The target is a bacterial DUF3820 family protein.

Target sequence: MQQPNPEILKELVIAQMPFGKYKGRILCDLPAYYLEWFAAKGFPEGKLGMQLATLYEIKTNGLGEILEGLKKLR

Starting antibody Fv, with each chain numbered sequentially: VH: QVQLQESGPGLVKPSETLSLTCTVSGFSISGNFWHWVRQAPGKGLEWLGVIQGSRYKNYNTPFTSRLTISVDTSKNQFSLKLSSVTAADTAVYYCARSDAGAFDHWGQGTLVTVSS VL: EIVLTQSPDFQSVTPKEKVTITCRASQSVLFLLHWYQQKPDQSPKLLIKHASTLESGIPSRFSGSGSGTDFTLTINSLEAEDAATYYCQQNLISYATFGQGTKLEIK

A model of the two together, with the target as the first chain:
């Protein structure tokens, strides 16, 4: 796995879900229950997994202001 | 109440594999982020890696070729294998849980000495 | 890799005085910076999470501030039991690093 860097946070508000029920949806707009399903099943390997896990922790821990700040920069 | 406890051999010979297990009680291992951190005698904390579920892993870069972290959900445990050890791997090894990036629960730590 | 640099490495302090410890990140970590206390032969203990949020059960004399790259841990009115080594830590995008540590001793 590549060493993560802070620029991956900016991609959370522009990248799209590549498959599944919410294919095409911007990652930061994925519903919390879908991210919780991934957490229970296990996040995928690689960059997508890192993005989904990050969003999961943001959304389930009340850190949503991070996403709102990033949305203003896109 | 979450409790974490490290177990494994305290003495490992050079070139062999260091193997440790963290037993988790009070919480399901599924759905949580689990880490290994070590501390050489008199030194600071060094993060080794994280696992969530069976597929999501990330390792500290110098360890990517020697380190394996894995989960056994049936035993509510996660484990560390560090291959080809040297004296530089002598340290206290901690398991920990993170929540939103902060390590809020830690095991007691176990000293592993690498010596002939 | 995000490098965290603490200052000072070591400080000998008088009880009841105010102590400040700084942590500087090589890149912005927003407010996602955490502080730990470690006493000899003990596991680290979380003090402050997300720059300024006091963990449950931690005395109010501990506080944290900062964002971006510059962070401060403050101990108001130091007590003898606060002699320990203090670490900052970040875990942005599931890759954690720790500062090198700051050892506090009581005069």
């Amino acid at each position: 796995m590549q060493q993560p860097n802070p620029e991956i946070l900016k991609e959370l508000v522009i990248a799209q879900m590549p498959f599944g029920k919410y294919k095409g949806r911007i990652l930061c707009d994925l519903p919390a229950y879908y991210l919780e399903w991934f957490a229970a099943k296990g996040f995928p390997e690689g960059k997508l997994g890192m993005q989904l896990a990050t969003l999961y922790e943001i959304k389930t821990n009340g850190l949503g202001e991070i996403l709102e700040g990033l949305k203003k920069l896109r | 109440q979450v409790q974490l406890q490290e177990s494994g051999p305290g003495l490992v010979k050079p070139s062999e594999t260091l193997s440790l297990t963290c037993t988790v009680s009070g919480f399901s291992i599924s759905g949580n982020f689990w880490h290994w951190v070590r501390q050489a005698p008199g030194k600071g904390l060094e993060w080794l890696g994280v696992i969530q579920g069976s597929r999501y892993k990330n390792y500290n870069t110098p360890f990517t070729s020697r380190l394996t972290i894995s989960v056994d959900t049936s035993k509510n445990q996660f484990s560390l294998k560090l291959s080809s050890v040297t004296a530089a791997d002598t340290a206290v090894y901690y398991c920990a849980r993170s929540d939103a990036g902060a390590f809020d629960h830690w095991g007691q730590g176990t000293l592993v000495t690498v010596s002939s | 890799e995000i490098v965290l640099t603490q200052s000072p490495d070591f400080q000998s302090v008088t009880p009841k005085e105010k102590v400040t410890i700084t942590c500087r990140a090589s890149q912005s970590v927003l407010f996602l910076l955490h502080w730990y206390q470690q006493k000899p032969d003990q596991s680290p203990k979380l003090l402050i999470k997300h720059a300024s949020t006091l963990e449950s059960g931690i005395p109010s004399r501990f506080s944290g501030s900062g964002s971006g790259t510059d962070f401060t841990l403050t101990i108001n009115s130091l007590e003898a039991e606060d002699a320990a080594t203090y670490y900052c830590q970040q875990n942005l995008i599931s890759y954690a690093t720790f500062g090198q540590g700051t050892k506090l001793e009581i005069k």

All structures and binding effects described here are computed predictions, and none has been measured.

## Variant 1: H:R55→H and L:I93→Y

The first variant combines H:R55→H in the heavy chain (H:) with L:I93→Y in the light chain (L:), and it is predicted to bind far more weakly than the start. In the starting design, H:R55 in CDR-H2 hydrogen-bonds to the backbone of G42 and rests against P44 (target residues carry no prefix). L:I93 in CDR-L3 sits on a hydrophobic patch formed by I8, L9 and M50.

The variant cannot be placed reliably on the target, so there are no new contacts to read. Histidine may be too short to reach the backbone, or tyrosine too bulky for the patch, but the two effects cannot be separated. Neither swap is kept.

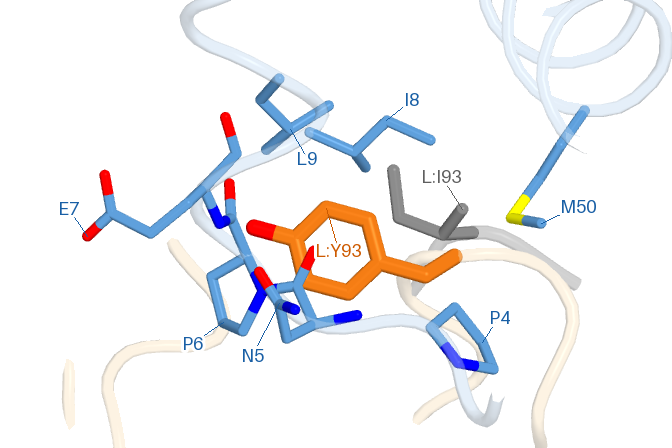
L:I93→Y laid onto the earlier design's pose, with the old side chain in gray, the new one in orange and target residues, including I8, L9 and M50, in blue. These views use one predicted model apiece and draw its polar contacts as dashes; some don't hold up in repeat predictions, and the text doesn't count them.

## Variant 2: L:I93→L and L:Y95→R

With L:I93→L and L:Y95→R, both in CDR-L3, predicted binding is essentially unchanged. Leucine keeps the isoleucine's contacts with I8, L9 and M50 and also reaches T54, as seems reasonable for a hydrophobic side chain of the same size with different branching. L:Y95 lies against P4, whereas the arginine finds no lasting partner.

Elsewhere, H:R55 loses its contact with P44, and H:D99 is no longer close to the like charge of E57. These small gains and losses may cancel. The start remains the best design so far.

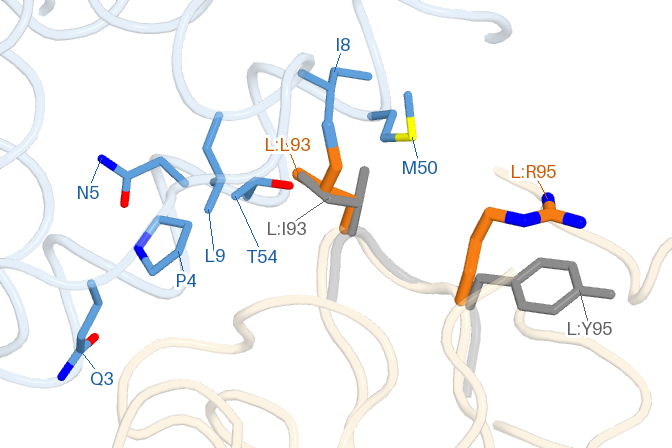
L:I93→L and L:Y95→R, shown with target residues including P4, I8, L9, M50 and T54.

## Variant 3: L:F31→T and L:I93→L

Pairing L:I93→L with L:F31→T in CDR-L1 gives a variant that is expected to be a stronger binder. The phenylalanine at L:31 lies against L63, E65 and I66, while the threonine only grazes I66. L:L93 now contacts I8, L9 and T54, and H:D99 again sits clear of E57.

The contacts do not readily explain the gain, since packing is lost. The previous result with L:L93 hints that the threonine matters, perhaps by removing a bulky ring from beside the charged E65, but neither swap is tested alone. Both are carried forward.

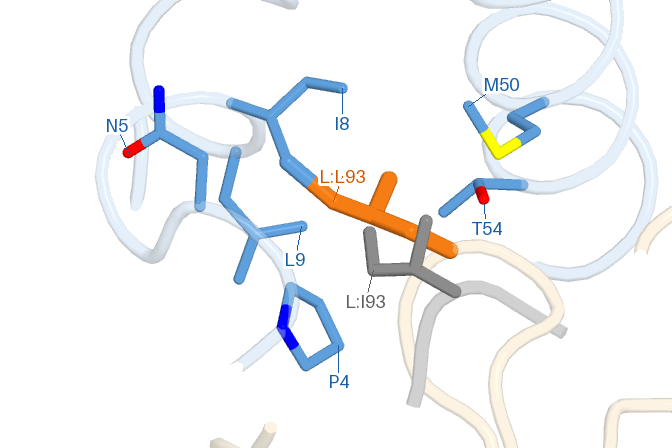
L:I93→L, with I8, L9, M50 and T54 among the target residues drawn.

## Variant 4: H:N58→P and H:A100→L

The combination of H:N58→P in CDR-H2 and H:A100→L in CDR-H3 is disfavored by the calculation relative to the best design so far. The asparagine's slight contact with M50 disappears. Where the alanine touches only N61, the leucine lies against E57, N61 and L63 and makes a backbone hydrogen bond to E57.

The rest of the interface shifts too. L:H50 moves from L63 to N61, L:Y95 picks up M50, and H:R55 loses its hydrogen bond to G42. Proline may distort CDR-H2, or the leucine may displace its neighbors. Both swaps are dropped.

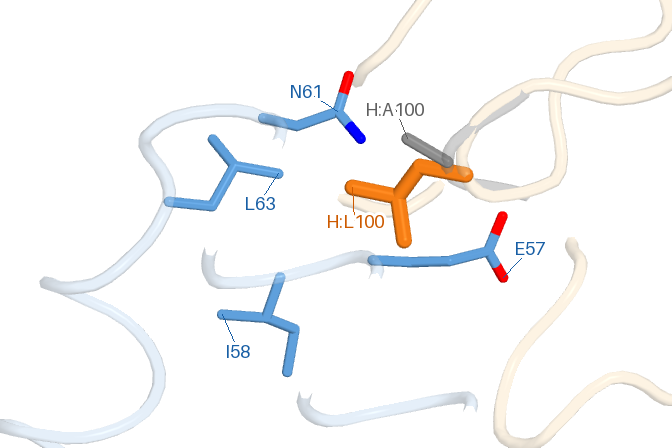
H:A100→L beside target residues E57, I58, N61 and L63.

## Variant 5: H:Y56→F and H:G101→F

With H:Y56→F in CDR-H2 and H:G101→F in CDR-H3, the antibody is predicted to bind much more tightly. Removing the hydroxyl at H:56 leaves the ring on the same residues: F43, G49, M50 and A53. At H:101, a glycine that hardly reaches E57 gives way to a ring that covers T54, E57, I58 and L63.

H:R55 also gains packing against F43 and a hydrogen bond to its backbone, although H:D99 is back near E57. Burying nonpolar surface along the target helix under H:F101 is a plausible source of the gain, but this pair alone cannot establish that. Both swaps enter the best design so far.

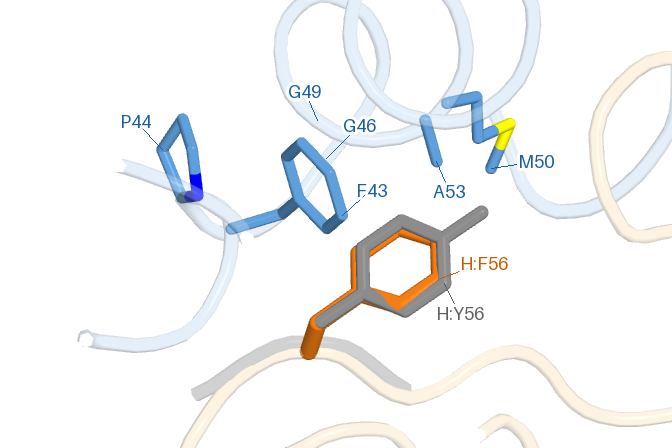
H:Y56→F, shown with target residues including F43, G49, M50 and A53.

## Variant 6: H:D99→H and H:A100→H

Two neighboring CDR-H3 swaps, H:D99→H and H:A100→H, make predicted binding weaker. The first removes the negative charge near E57, leaving a histidine that only brushes E57 and N61. The second preserves the alanine's backbone hydrogen bond to E57 and its packing on N61, and adds a hydrogen bond to N61.

Locally this looks attractive, and the only loss elsewhere is the contact between L:L30 and I66, so the contacts offer no clear explanation. The histidines are not kept.

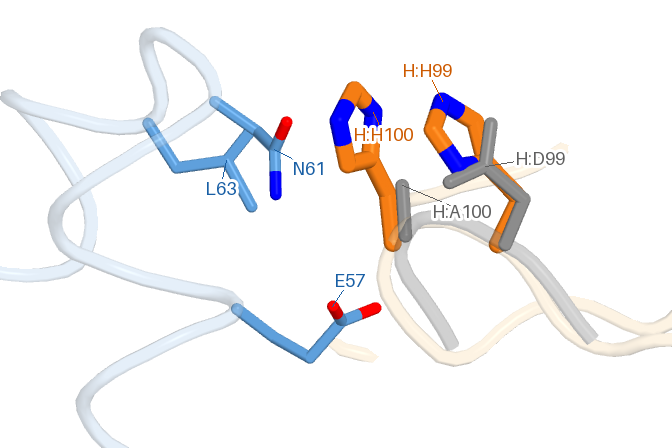
H:D99→H and H:A100→H with target residues E57, N61 and L63.

## Variant 7: H:F56→I and H:F101→I

Replacing both recently added rings, through H:F56→I and H:F101→I, is strongly disfavored by the calculation. H:F56 had covered F43, G49, M50 and A53, and H:F101 had covered T54, E57, I58 and L63. With the isoleucines, no dependable binding pose emerges.

Isoleucine is hydrophobic too, but it is shorter and branches close to the backbone. At least one of these sites probably needs the reach or flat face of a ring. Both phenylalanines stay.

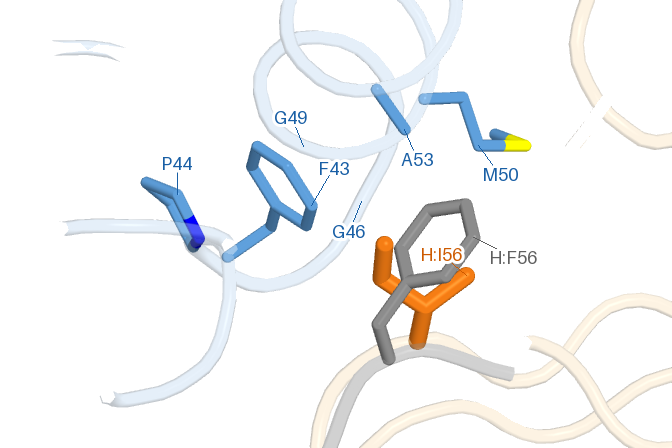
H:F56→I, with target residues including F43, G49, M50 and A53.

## Variant 8: H:F56→V and L:Y95→Q

The variant carrying H:F56→V and L:Y95→Q is expected to be a weaker binder. Valine still touches F43 and G49 but falls short of M50 and A53. Nearby, H:F33 loses the target's F43 and Y56, and H:Q52 loses its hydrogen bond to the A39 backbone, while H:R55 gains a contact with E45.

Neither tyrosine nor glutamine at L:95 holds a steady contact here. That points tentatively to the valine, which may be too small to keep this part of the interface seated. The pair is set aside.

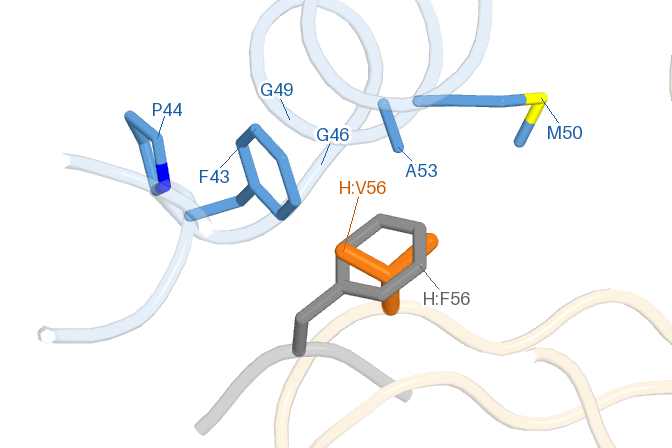
H:F56→V, shown with target residues F43, P44, G46, G49, M50 and A53.

## Variant 9: H:S98→Q and H:A100→K

Back in CDR-H3, H:S98→Q with H:A100→K is predicted to bind more weakly. Glutamine forms a hydrogen bond to E57, which the serine scarcely reaches, and H:D99 is no longer close to that glutamate. The lysine stays against N61, but it forms no salt bridge, and the backbone hydrogen bond from H:100 to E57 is lost.

All three larger residues tried at H:100 occur in disfavored variants. This suggests that a small side chain suits the position, although each came with a second swap. H:S98 and H:A100 are retained.

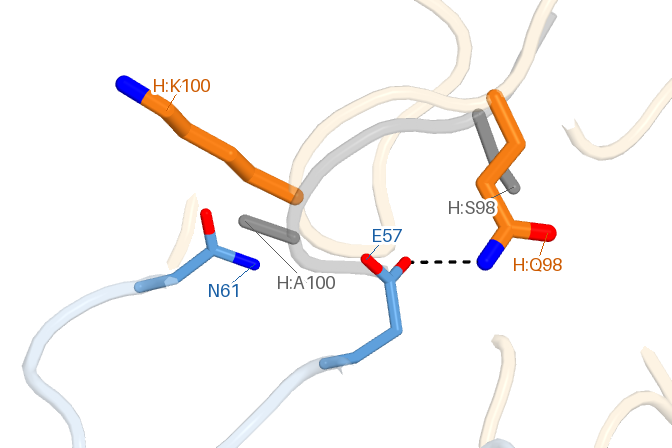
H:S98→Q and H:A100→K beside target residues E57 and N61.

## Variant 10: L:Y95→Q

On its own, L:Y95→Q leaves predicted binding about the same. The tyrosine has no stable partner in the best design so far, and the glutamine merely skims M50. The position seems to contribute little, which supports H:F56→V as the cause of the loss in variant 8. The tyrosine stays.

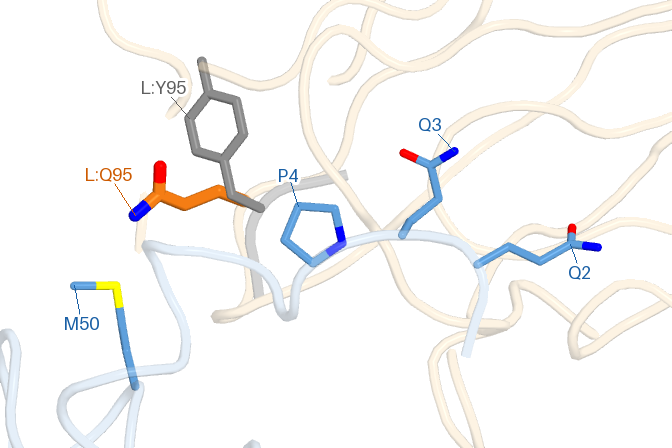
L:Y95→Q with target residues Q2, Q3, P4 and M50.

## Variant 11: L:L30→F

The single swap L:L30→F in CDR-L1 is favored by the calculation. Leucine rests on I66 and L70, and phenylalanine keeps both while extending to L9. The larger side chain thus spans hydrophobic residues from two target helices, probably burying more of the surface between them. This variant becomes the best design so far.

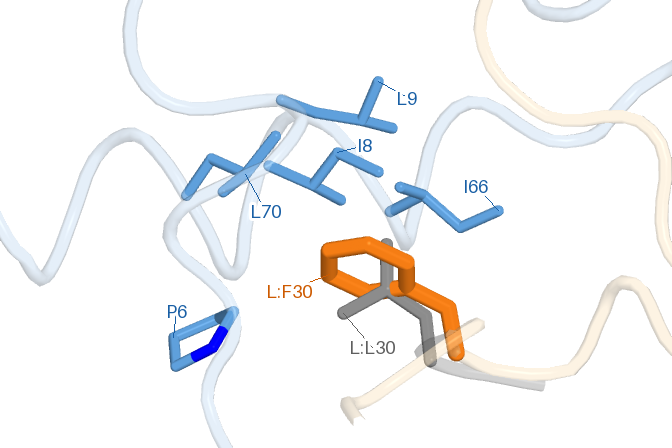
L:L30→F among target residues P6, I8, L9, I66 and L70.

## Variant 12: H:F33→I and L:S94→G

With H:F33→I in CDR-H1 and L:S94→G in CDR-L3, predicted binding is far weaker. H:F33 lies against the target's F43, A53, Y56 and E57, whereas isoleucine retains only a glancing contact with E57. The change at L:94 looks smaller, as serine grazes A53 and T54 and glycine only T54.

H:F56 picks up A53, but H:R55 loses its hold on both G42 and P44. The missing ring is the most visible damage, though glycine could also loosen CDR-L3. Neither swap is carried forward.

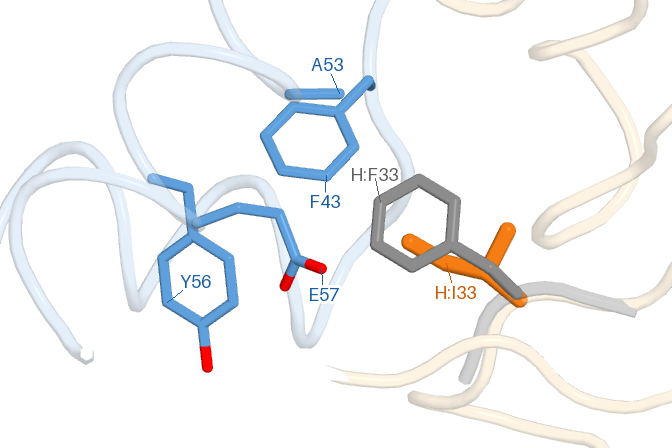
H:F33→I with target residues F43, A53, Y56 and E57.

## Variant 13: H:F33→R

Changing the same position alone, with H:F33→R, gives what is expected to be a weaker binder. Arginine lies along E57 and forms a salt bridge with it, but gives up the ring's contacts with the target's F43, A53 and Y56. H:Q52 also loses its hydrogen bond to the F43 backbone and H:R55 leaves P44, while H:F56 gains A53.

The charge pair apparently cannot make up for the lost nonpolar packing and the disturbance to CDR-H2. H:F33 is kept.

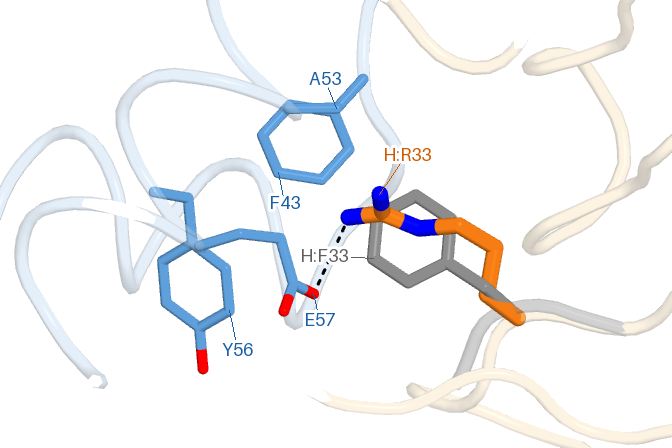
H:F33→R beside target residues F43, A53, Y56 and E57.

## Variant 14: H:F101→V

The swap H:F101→V is disfavored by the calculation. Valine still touches E57 but no longer reaches T54, I58 or L63. The backbone hydrogen bonds from H:100 and H:101 to E57 both disappear, and moving H:D99 away from E57 does not compensate.

This single swap shows that the phenylalanine matters to the prediction, probably both by covering the helix and by positioning the CDR-H3 backbone. It remains in place.

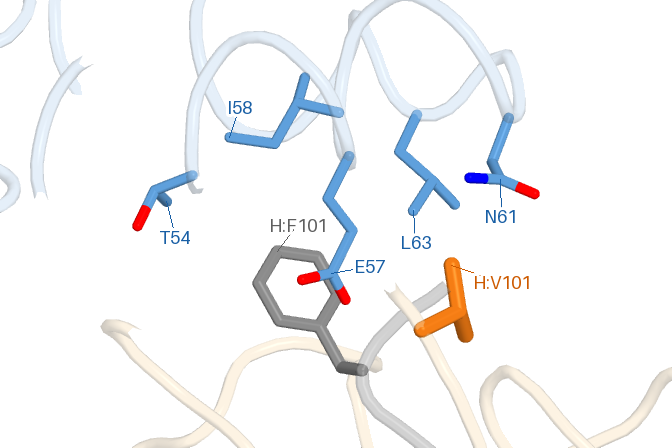
H:F101→V with target residues T54, E57, I58, N61 and L63.

## Variant 15: H:F56→Y

Restoring the original tyrosine with H:F56→Y makes no appreciable difference to predicted binding. Both rings contact F43, G49 and M50, and the tyrosine also touches A53. Elsewhere, Q3 gains a hydrogen bond from H:T61 and a contact with L:Y95.

Either aromatic residue seems to serve at H:56, which suggests that H:G101→F supplies most of the gain in variant 5. The design keeps H:F56.

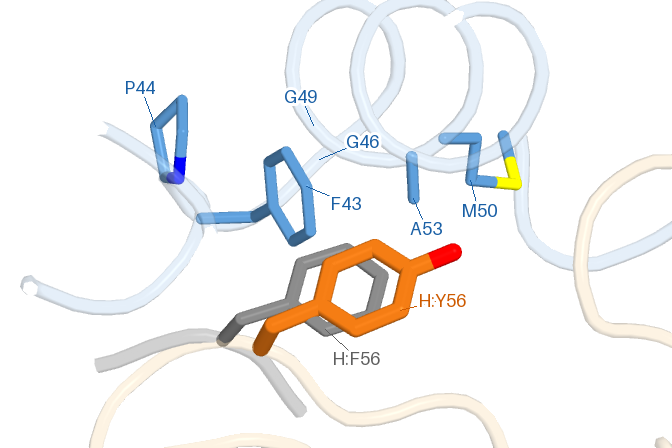
H:F56→Y, shown with target residues including F43, G49, M50 and A53.

## The final design and what the predictions favor

The best design overall is variant 11, which is predicted to bind much more tightly than the start. It carries H:Y56→F, H:G101→F, L:L30→F, L:F31→T and L:I93→L, and its interface is modelled with confidence.

Final sequence: VH: QVQLQESGPGLVKPSETLSLTCTVSGFSISGNFWHWVRQAPGKGLEWLGVIQGSRFKNYNTPFTSRLTISVDTSKNQFSLKLSSVTAADTAVYYCARSDAFAFDHWGQGTLVTVSS VL: EIVLTQSPDFQSVTPKEKVTITCRASQSVFTLLHWYQQKPDQSPKLLIKHASTLESGIPSRFSGSGSGTDFTLTINSLEAEDAATYYCQQNLLSYATFGQGTKLEIK

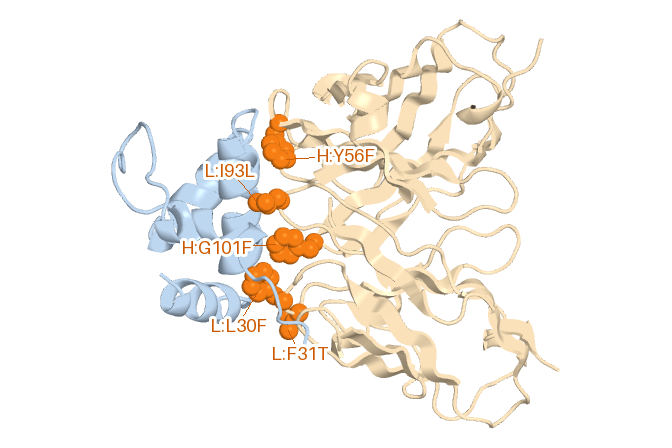
The whole final complex, with the target in pale blue, the binder in pale orange and the side chains that differ from the start as orange spheres.

The predictions favor three heavy-chain aromatic rings over the target surface formed by F43 and the stretch from G49 to L63: phenylalanine at H:33 and H:101, and phenylalanine or tyrosine at H:56. Hydrogen bonds involving backbone atoms flank this core. H:Q52 and H:R55 reach the target backbone at A39, G42 and F43, while the CDR-H3 backbone engages E57, with a small alanine apparently sufficient at H:100.

In the light chain, the calculation prefers hydrophobic cover for I8, L9, I66 and L70, with phenylalanine at L:30 and an aliphatic residue such as leucine at L:93. Threonine is enough at L:31, and L:95 appears tolerant of polar replacements.

The main things to avoid are replacing the heavy-chain rings with short branched side chains and trading the packing at H:33 for a salt bridge. Enlarging H:100 or adding polar contacts around E57 and N61 also looks unpromising, as does combining histidine at H:55 with tyrosine at L:93, though these cautions rest only on paired swaps.